User: The target is a eukaryotic iron-binding zinc finger CDGSH type domain-containing protein.

Target sequence: MSVVVRAGQINAEIKKDVDKVVDMLKAEDLPKKAVFCRCWKSKKFPYCDGAHAKHNTETGDNVGPLIVEKAA

Starting antibody Fv, with heavy (HC) and light (LC) chains each numbered sequentially: VH: QVQLVQSGPEVKKPGASVKVSCKASGYSFTFYAISWVRQAPGQGLEWLGWILPYNGNTNYAQKFQGRVTMTTDTSTSTASMELRSLRSDDTAVYYCARKGFDFDEDDVDSFYYWFDPWGQGTLVTVSS VL: DIQMTQSPVSLSASVGDRVTITCRASQSKYSTRNWYQQKPGRAPKLLIYYTSKLATGGPSRFSGRGSETEFSLTISSLQPEDFATYYCQQIDEESSTFGQGTKLEIK

Modelled complex:
Amino acid sequence: MSVVVRAGQINAEIKKDVDKVVDMLKAEDLPKKAVFCRCWKSKKFPYCDGAHAKHNTETGDNVGPLIVEKAA
Amino acid sequence: QVQLVQSGPEVKKPGASVKVSCKASGYSFTFYAISWVRQAPGQGLEWLGWILPYNGNTNYAQKFQGRVTMTTDTSTSTASMELRSLRSDDTAVYYCARKGFDFDEDDVDSFYYWFDPWGQGTLVTVSS
Amino acid sequence: DIQMTQSPVSLSASVGDRVTITCRASQSKYSTRNWYQQKPGRAPKLLIYYTSKLATGGPSRFSGRGSETEFSLTISSLQPEDFATYYCQQIDEESSTFGQGTKLEIK
Repeated sequence: MSVVVRAGQINAEIKKDVDKVVDMLKAEDLPKKAVFCRCWKSKKFPYCDGAHAKHNTETGDNVGPLIVEKAA
Repeated sequence: QVQLVQSGPEVKKPGASVKVSCKASGYSFTFYAISWVRQAPGQGLEWLGWILPYNGNTNYAQKFQGRVTMTTDTSTSTASMELRSLRSDDTAVYYCARKGFDFDEDDVDSFYYWFDPWGQGTLVTVSS
Repeated sequence: DIQMTQSPVSLSASVGDRVTITCRASQSKYSTRNWYQQKPGRAPKLLIYYTSKLATGGPSRFSGRGSETEFSLTISSLQPEDFATYYCQQIDEESSTFGQGTKLEIK
């Protein structure tokens, strides 16, 4: 399997026009079950959109989202 | 209740622009993309694109790239779609819809999507 | 974009009939297959999502199934309120495609 490597970059795609990609969220603005990207490929970044599934299939990786559930 | 309420009907001349708005309530507005879909009289559904309110990211259908702009205002929970350089074949009802999603608890790679709810629709008529 | 063919374009049927509407498209590993019902003058309404899941509040007479090359919507016993236009959809994280629609009319 060939691996595409971009000079040690973890983030190849998201907001490459800023110095650092930082997201600050308020807990009250989230749904009860919030799902966050850990693959750096989501079109809804920082939220998960399932892009990790295609990445895993293509590369043999095991990336999944971060799931945050609010207390009742 | 999760609700999308759209702005009223518009009548425009060819060459003009139109802006349709969609006010959301009852859910985490910034968390879900809003999609726009249109339907010409007697015709089927045609997807225009989506916008994520959190950061303004968009993805437009290729047919509308360059003519459509989608925006959101998170302080009012409102999404808007502007279509420029109108032609008579842009006459249609324009819908907003929330792009919902979920996944199987046993397989987080199994994401799936749907549109629910939909706004009530906004008729845009383009005529001389 | 995925090419989709929905059939039939229109269908006449009687109350109590079993009807099936089919959408042909190659299944993408990452796409979802849904069905929407639209009555005249109304917005589309989600009916079936993820091939076979019934939308909340939907009548149990509606069911869906799929294979690699097609997916279908079945109404087991047609009711007067089911006369409408039905649209299939394939959707993924990036985009959406709708079938051309099937108008279901009373015979």

Reply: All structures and binding effects here are inferred by computation, not observed.

User: Characterise the first step: glycine in place of HC Asp109 and methionine in place of HC Phe111.

Reply: Predicted binding is greatly impaired. In CDR-H3, Asp109 hydrogen-bonds to target His52 and touches Ala53, while Phe111 lies against target Cys48, Asp49, Gly50 and His52. The variant has no reliable pose, and neither mutation can be blamed alone.

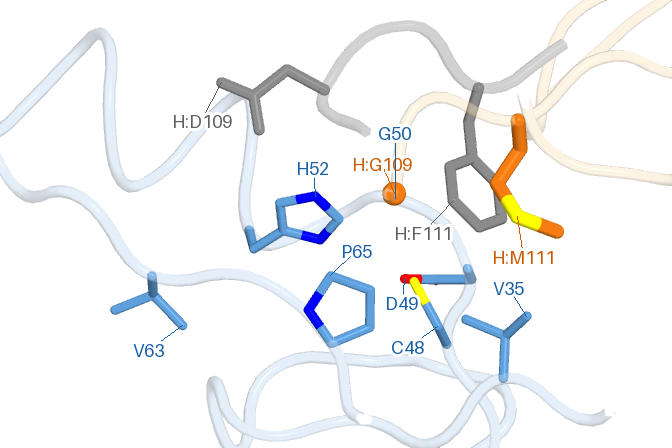
HC Gly109 and Met111 near target Cys48, Asp49, Gly50 and His52, with old side chains gray, new ones orange and target residues blue. These views use one predicted model apiece and draw its polar contacts as dashes; the text goes by what most predictions agree on, which may be fewer bonds.

User: Is the effect of lysine in place of HC Ser110, with phenylalanine in place of HC Tyr112, positive, negative or null?

Reply: Positive for predicted affinity, so both enter the parent sequence. Neither position contacts the target steadily, before or after. However, HC Phe101 gains target Cys48, Asp49 and Gly50, HC Phe111 releases the first two, and HC Trp50 leaves target Lys43. The benefit may come indirectly from rearranging CDR-H3.

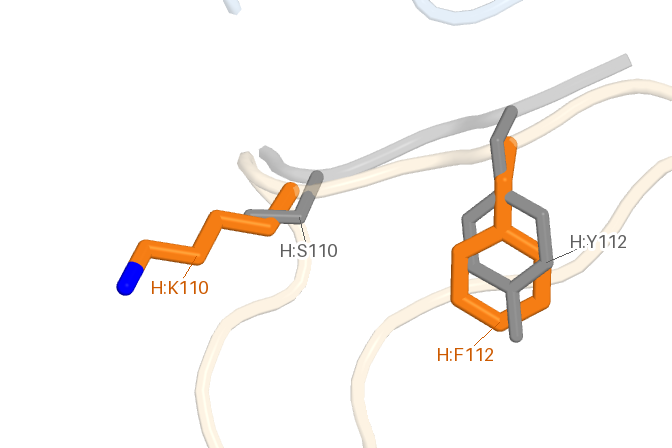
HC Lys110 and Phe112, with no target residue close enough to draw.

User: Do histidine in place of HC Ser28 and tyrosine in place of HC Phe31 make a better or worse binder?

Reply: A better binder, as modelled, and both CDR-H1 mutations carry forward. His28 keeps one of serine's two backbone hydrogen bonds, to target Leu30, and rests against Asp29 through Pro31. Tyr31 retains the ring contacts with target Pro31, Ala34 and Tyr47 and adds a hydrogen bond to the Val35 backbone, plausibly through its hydroxyl. Elsewhere, HC Trp50 regains target Lys43, and HC Asp109 loses a bond to target Asn56.

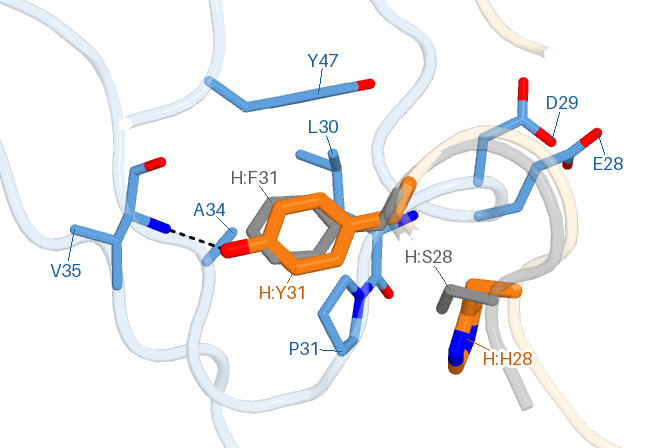
HC His28 and Tyr31 near target Asp29, Leu30, Pro31, Val35 and Tyr47.

User: Should valine in place of HC Leu52, with glutamate in place of HC Asp109, be avoided?

Reply: Not necessarily; the pair is predicted to be neutral, and the parent sequence stays. The smaller valine keeps target Lys44 but loses Tyr47. Glutamate bonds to target Asn56 instead of His52, and HC Val108 loses target His52 and Pro65. New contacts, including hydrogen bonds from HC Tyr31 and Asn55, may compensate.

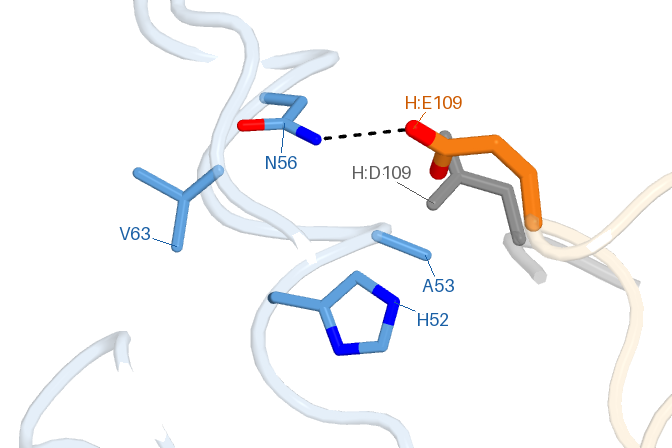
Glutamate in place of HC Asp109, near target His52, Ala53 and Asn56.

User: Characterise asparagine in place of HC Phe103 with lysine in place of HC Asp109.

Reply: Computed binding is severely impaired. The step removes a ring covering target Val35 and Ile67 and reverses the charge of a residue bonded to target His52. Either could be costly, but the variant cannot be placed with confidence.

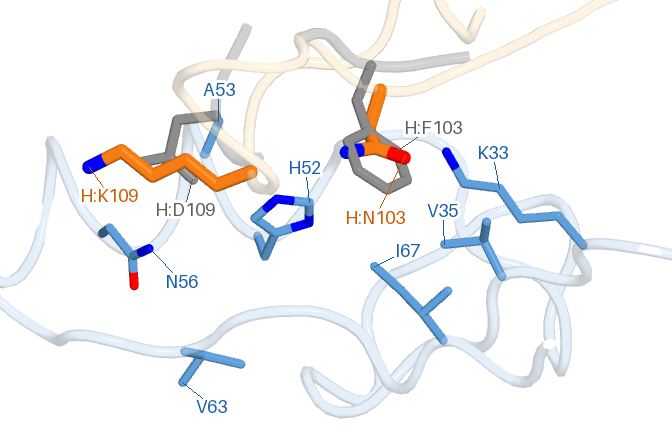
HC Asn103 and Lys109, laid onto the earlier design's pose, near target Val35, His52 and Ile67.

User: Is arginine in place of LC Tyr30 positive, negative or null for affinity?

Reply: Null in the predictions, so tyrosine stays. This CDR-L1 tyrosine touches target Ala53 and Lys54 and hydrogen-bonds to Thr57, whereas arginine keeps only Ala53. The contacts do not explain why that loss is tolerated.

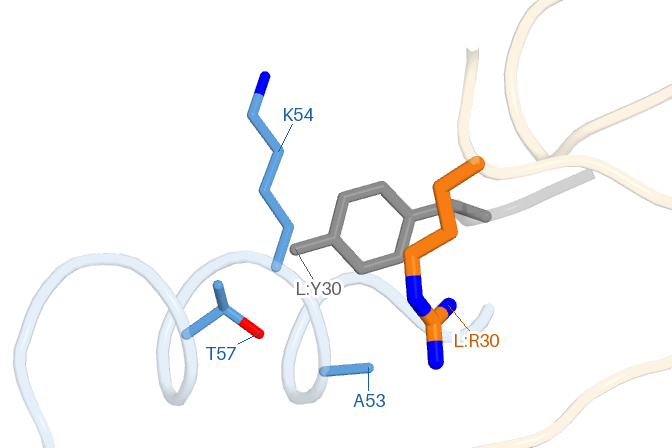
Arginine in place of LC Tyr30, near target Ala53, Lys54 and Thr57.

User: Is the binder better or worse with valine in place of HC Tyr31 and tryptophan in place of HC Phe111?

Reply: Far worse, by prediction, with no dependable pose. Valine lacks the ring that meets target Pro31, Ala34 and Tyr47, and has no hydroxyl to offer Val35. Tryptophan may be too bulky where phenylalanine meets target Gly50 and Ala53. The two effects cannot be separated.

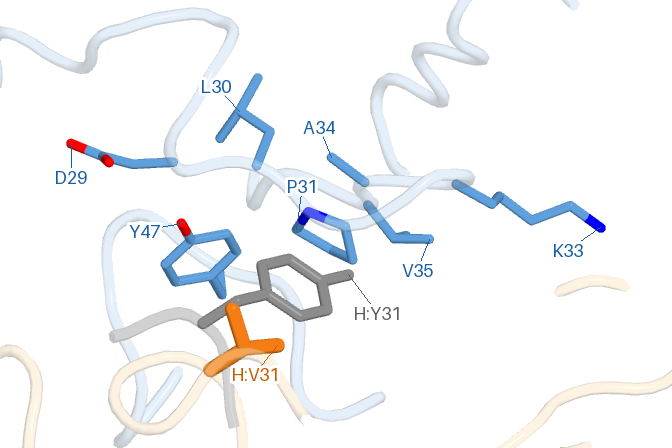
Valine in place of HC Tyr31, near target Pro31, Ala34, Val35 and Tyr47.

User: Should leucine in place of HC His28, with lysine in place of HC Phe111, be avoided?

Reply: Yes, expected binding drops sharply. Leucine's side chain cannot reproduce histidine's hydrogen bond to target Leu30, and lysine brings a charge where a nonpolar ring meets target Gly50 and Ala53. With no trustworthy pose, both explanations remain tentative.

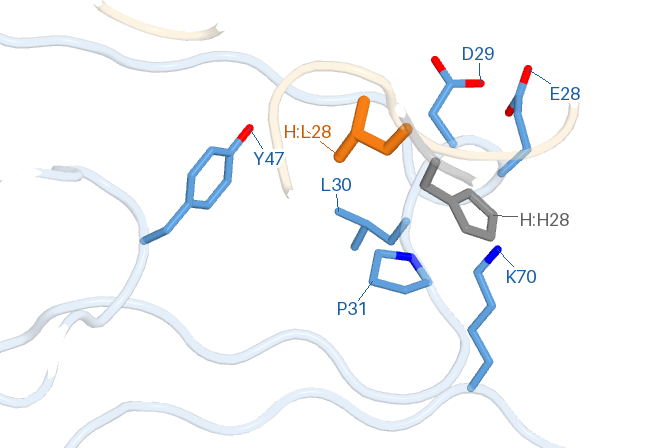
Leucine in place of HC His28, near target Asp29, Leu30 and Pro31.

User: Characterise tyrosine in place of HC Phe103 with threonine in place of LC Tyr30.

Reply: Modelled binding is impaired. Tyr103 keeps target Val35 and Ile67 and adds Lys33, but the short Thr30 loses steady contact with target Ala53, Lys54 and Thr57. That loss may matter, though arginine sheds much of it harmlessly. A hydroxyl beside the hydrophobic patch could also carry a cost.

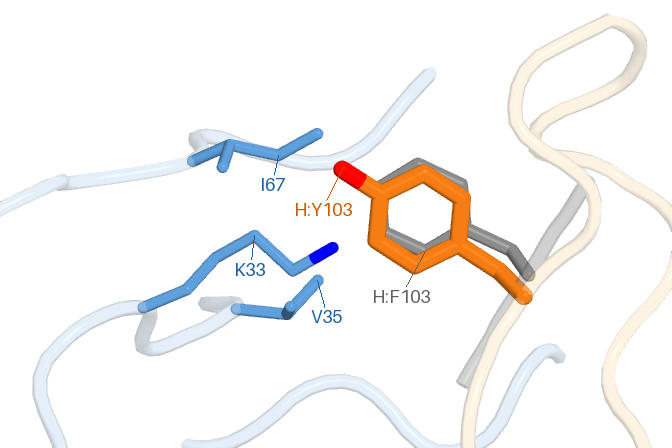
Tyrosine in place of HC Phe103, near target Lys33, Val35 and Ile67.

User: Is the effect of tyrosine in place of HC Lys99 positive, negative or null?

Reply: Positive, as computed, and it joins the parent sequence. The lysine has no steady target contact, and tyrosine only grazes target Lys44. That residue, however, now meets HC Ala33 and hydrogen-bonds to the LC Glu93 backbone. Removing a nearby positive charge plausibly lets it settle against the antibody.

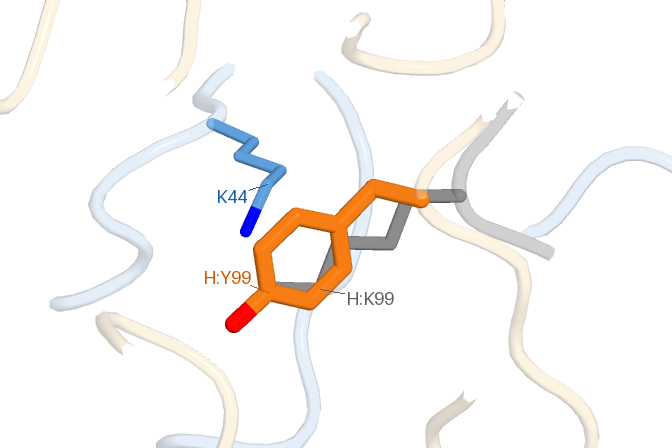
Tyrosine in place of HC Lys99, near target Lys44.

User: Does aspartate in place of HC Ala33 make a better or worse binder?

Reply: A worse binder, the predictions say. Both residues touch target Lys44, and aspartate even adds a salt bridge. Stripping water from a carboxylate in a confined spot may cost more than the bridge returns.

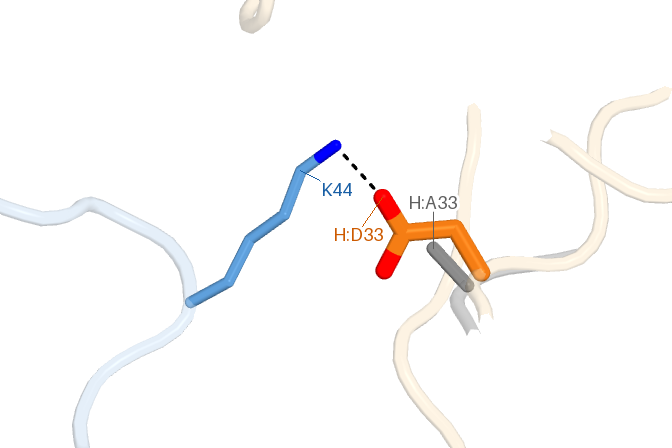
Aspartate in place of HC Ala33, near target Lys44.

User: Should isoleucine in place of HC Tyr54 be avoided?

Reply: Yes, predicted binding drops. This CDR-H2 tyrosine hydrogen-bonds to target Asp23 and lies across Asp23, Leu25, Pro46 and Tyr47. Isoleucine retains only Leu25 and Tyr47, suggesting that hydrophobicity cannot replace the ring's reach and polar tip.

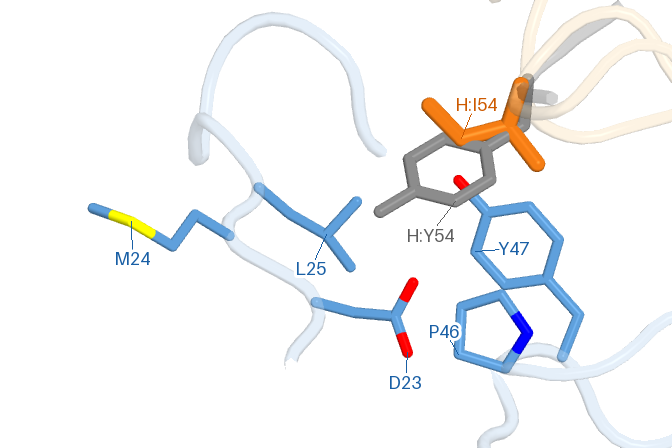
Isoleucine in place of HC Tyr54, near target Asp23, Leu25, Pro46 and Tyr47.

User: Characterise glycine in place of HC Tyr99 with threonine in place of LC Lys29.

Reply: Computed binding is essentially unchanged, so the parent sequence stands. Their faint contacts with target Lys44 and Thr57, respectively, disappear, as does a salt bridge from HC Glu105 to target Lys33. Tolerance of glycine suggests that the earlier gain at HC position 99 owes more to removing lysine than to adding a ring.

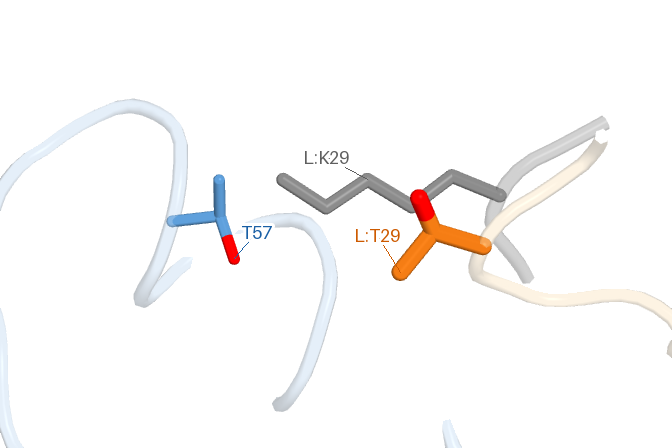
Threonine in place of LC Lys29, near target Thr57.

User: Is lysine in place of HC Asn57 positive, negative or null?

Reply: Null for expected affinity, and it is not kept. Either residue only brushes target Lys43, so this CDR-H2 position is probably too peripheral for the charge to matter.

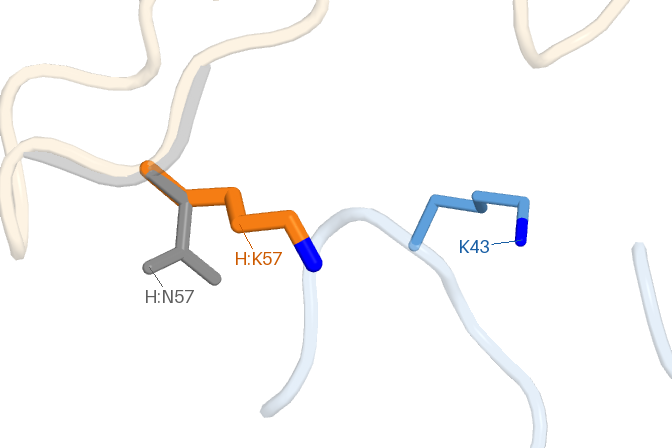
Lysine in place of HC Asn57, near target Lys43.

User: Do leucine in place of HC Phe111 and arginine in place of HC Tyr113 give a better or worse binder?

Reply: A better one, as modelled, and both enter the parent sequence. Phe111 by now touches target Cys48, Asp49, Gly50 and His52 again. Leucine keeps only Gly50, while HC Phe101 regains target Cys48 and Asp49 and HC Tyr99 settles against target Lys44. Arg113 preserves tyrosine's hydrogen bond to the target Asp49 backbone, and its charge may suit that acidic residue. These changes apparently outweigh bonds lost by HC Glu105 and LC Glu93, though neither mutation earns the credit alone.

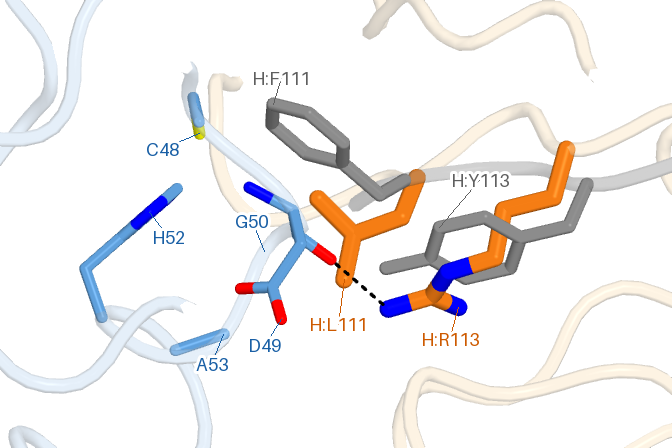
HC Leu111 and Arg113 near target Cys48, Asp49, Gly50 and His52.

User: Should leucine in place of LC Lys29 be avoided?

Reply: Not necessarily; it is neutral in the predictions and is not carried forward. A glancing contact with target Thr57 gives way to packing against Lys54, apparently an even trade.

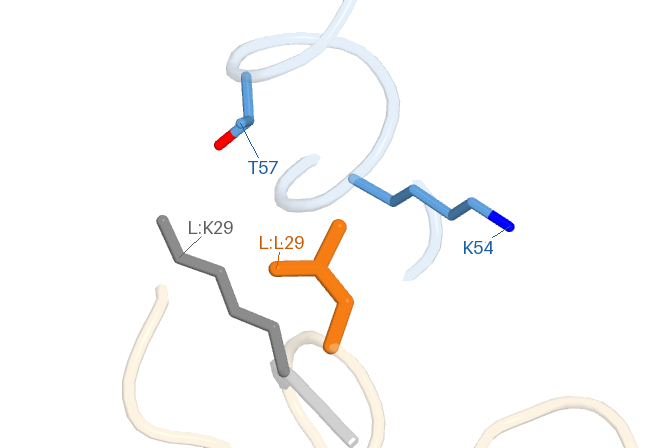
Leucine in place of LC Lys29, near target Lys54 and Thr57.

User: Characterise arginine in place of HC Tyr54 with phenylalanine in place of LC Glu93.

Reply: Predicted binding is impaired. Arginine turns the hydrogen bond with target Asp23 into a salt bridge and keeps Leu25, Pro46 and Tyr47. Phenylalanine replaces marginal contacts with packing along target Asp49, Gly50 and Ala51, while HC Ala33 loses target Lys44. These contacts do not clearly explain the decline, though losing Tyr54 is also unfavorable with isoleucine.

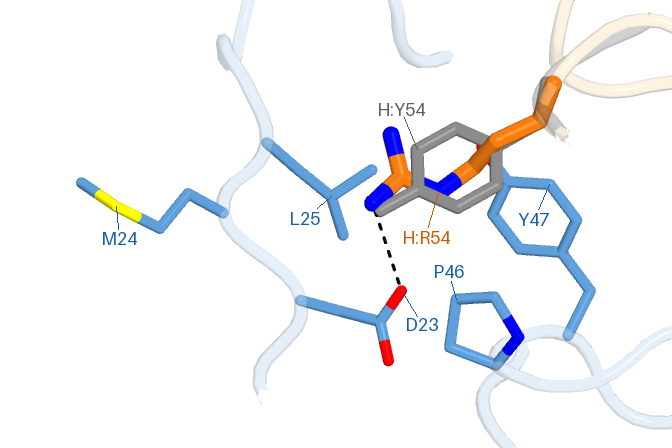
Arginine in place of HC Tyr54, near target Asp23, Leu25, Pro46 and Tyr47.

User: Is phenylalanine in place of HC Tyr31, with leucine in place of HC Phe101, positive, negative or null?

Reply: Negative for computed affinity. Phe31 keeps the ring contacts and adds target Leu30, but loses the hydrogen bond to Val35. Leu101 holds target Asp49 while giving up Cys48 and Gly50. HC Leu111 also gains target Asp49, and HC Phe103 loses target Pro65. The missing hydroxyl, the missing ring or both may be responsible.

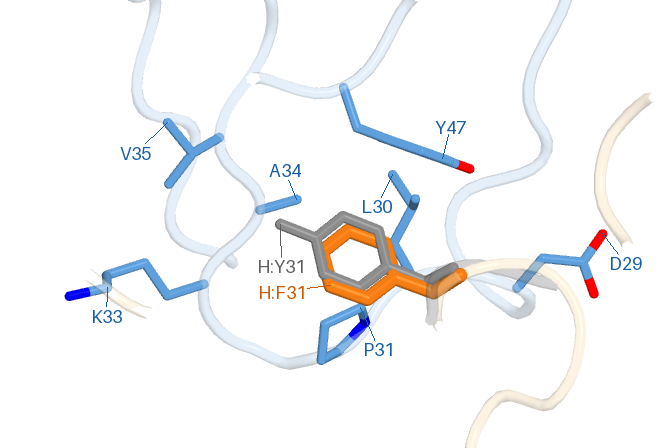
Phenylalanine in place of HC Tyr31, near target Leu30, Pro31, Val35 and Tyr47.

User: Which design is best overall?

Reply: The one carrying HC His28, Tyr31, Tyr99, Lys110, Leu111, Phe112 and Arg113, with LC unchanged. It is predicted to bind far better than the start, and its interface is modelled with confidence.

Final sequence: VH: QVQLVQSGPEVKKPGASVKVSCKASGYHFTYYAISWVRQAPGQGLEWLGWILPYNGNTNYAQKFQGRVTMTTDTSTSTASMELRSLRSDDTAVYYCARYGFDFDEDDVDKLFRWFDPWGQGTLVTVSS VL: DIQMTQSPVSLSASVGDRVTITCRASQSKYSTRNWYQQKPGRAPKLLIYYTSKLATGGPSRFSGRGSETEFSLTISSLQPEDFATYYCQQIDEESSTFGQGTKLEIK

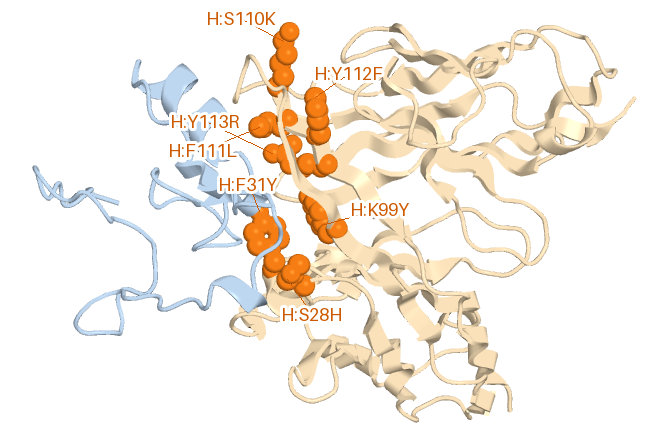
The final complex, target pale blue and binder pale orange, with side chains that differ from the start as orange spheres.

User: What does this target want from a binder?

Reply: The predictions favor rings that both pack and hydrogen-bond: HC His28 at target Leu30, HC Tyr31 at target Pro31 and Val35, and HC Tyr54 at target Asp23 and Tyr47. In CDR-H3, they favor nonpolar Phe101 on target Cys48 through Gly50, Phe103 on target Val35 and Ile67, an acid at 109 near target His52, and Leu111 with Arg113 beside target Gly50 and Asp49. Most of these preferences come from paired mutations, so individual credit is uncertain.

Near target Lys44, the models prefer a small, neutral HC residue 33 and an uncharged HC residue 99, while HC 57 and LC 29 appear tolerant. They discourage replacing HC Tyr54, and disfavor the combinations that remove the rings at HC 31, 101 or 103, drop the acid at HC 109, or put tryptophan or lysine at HC 111. An added salt bridge is no guarantee of better predicted binding.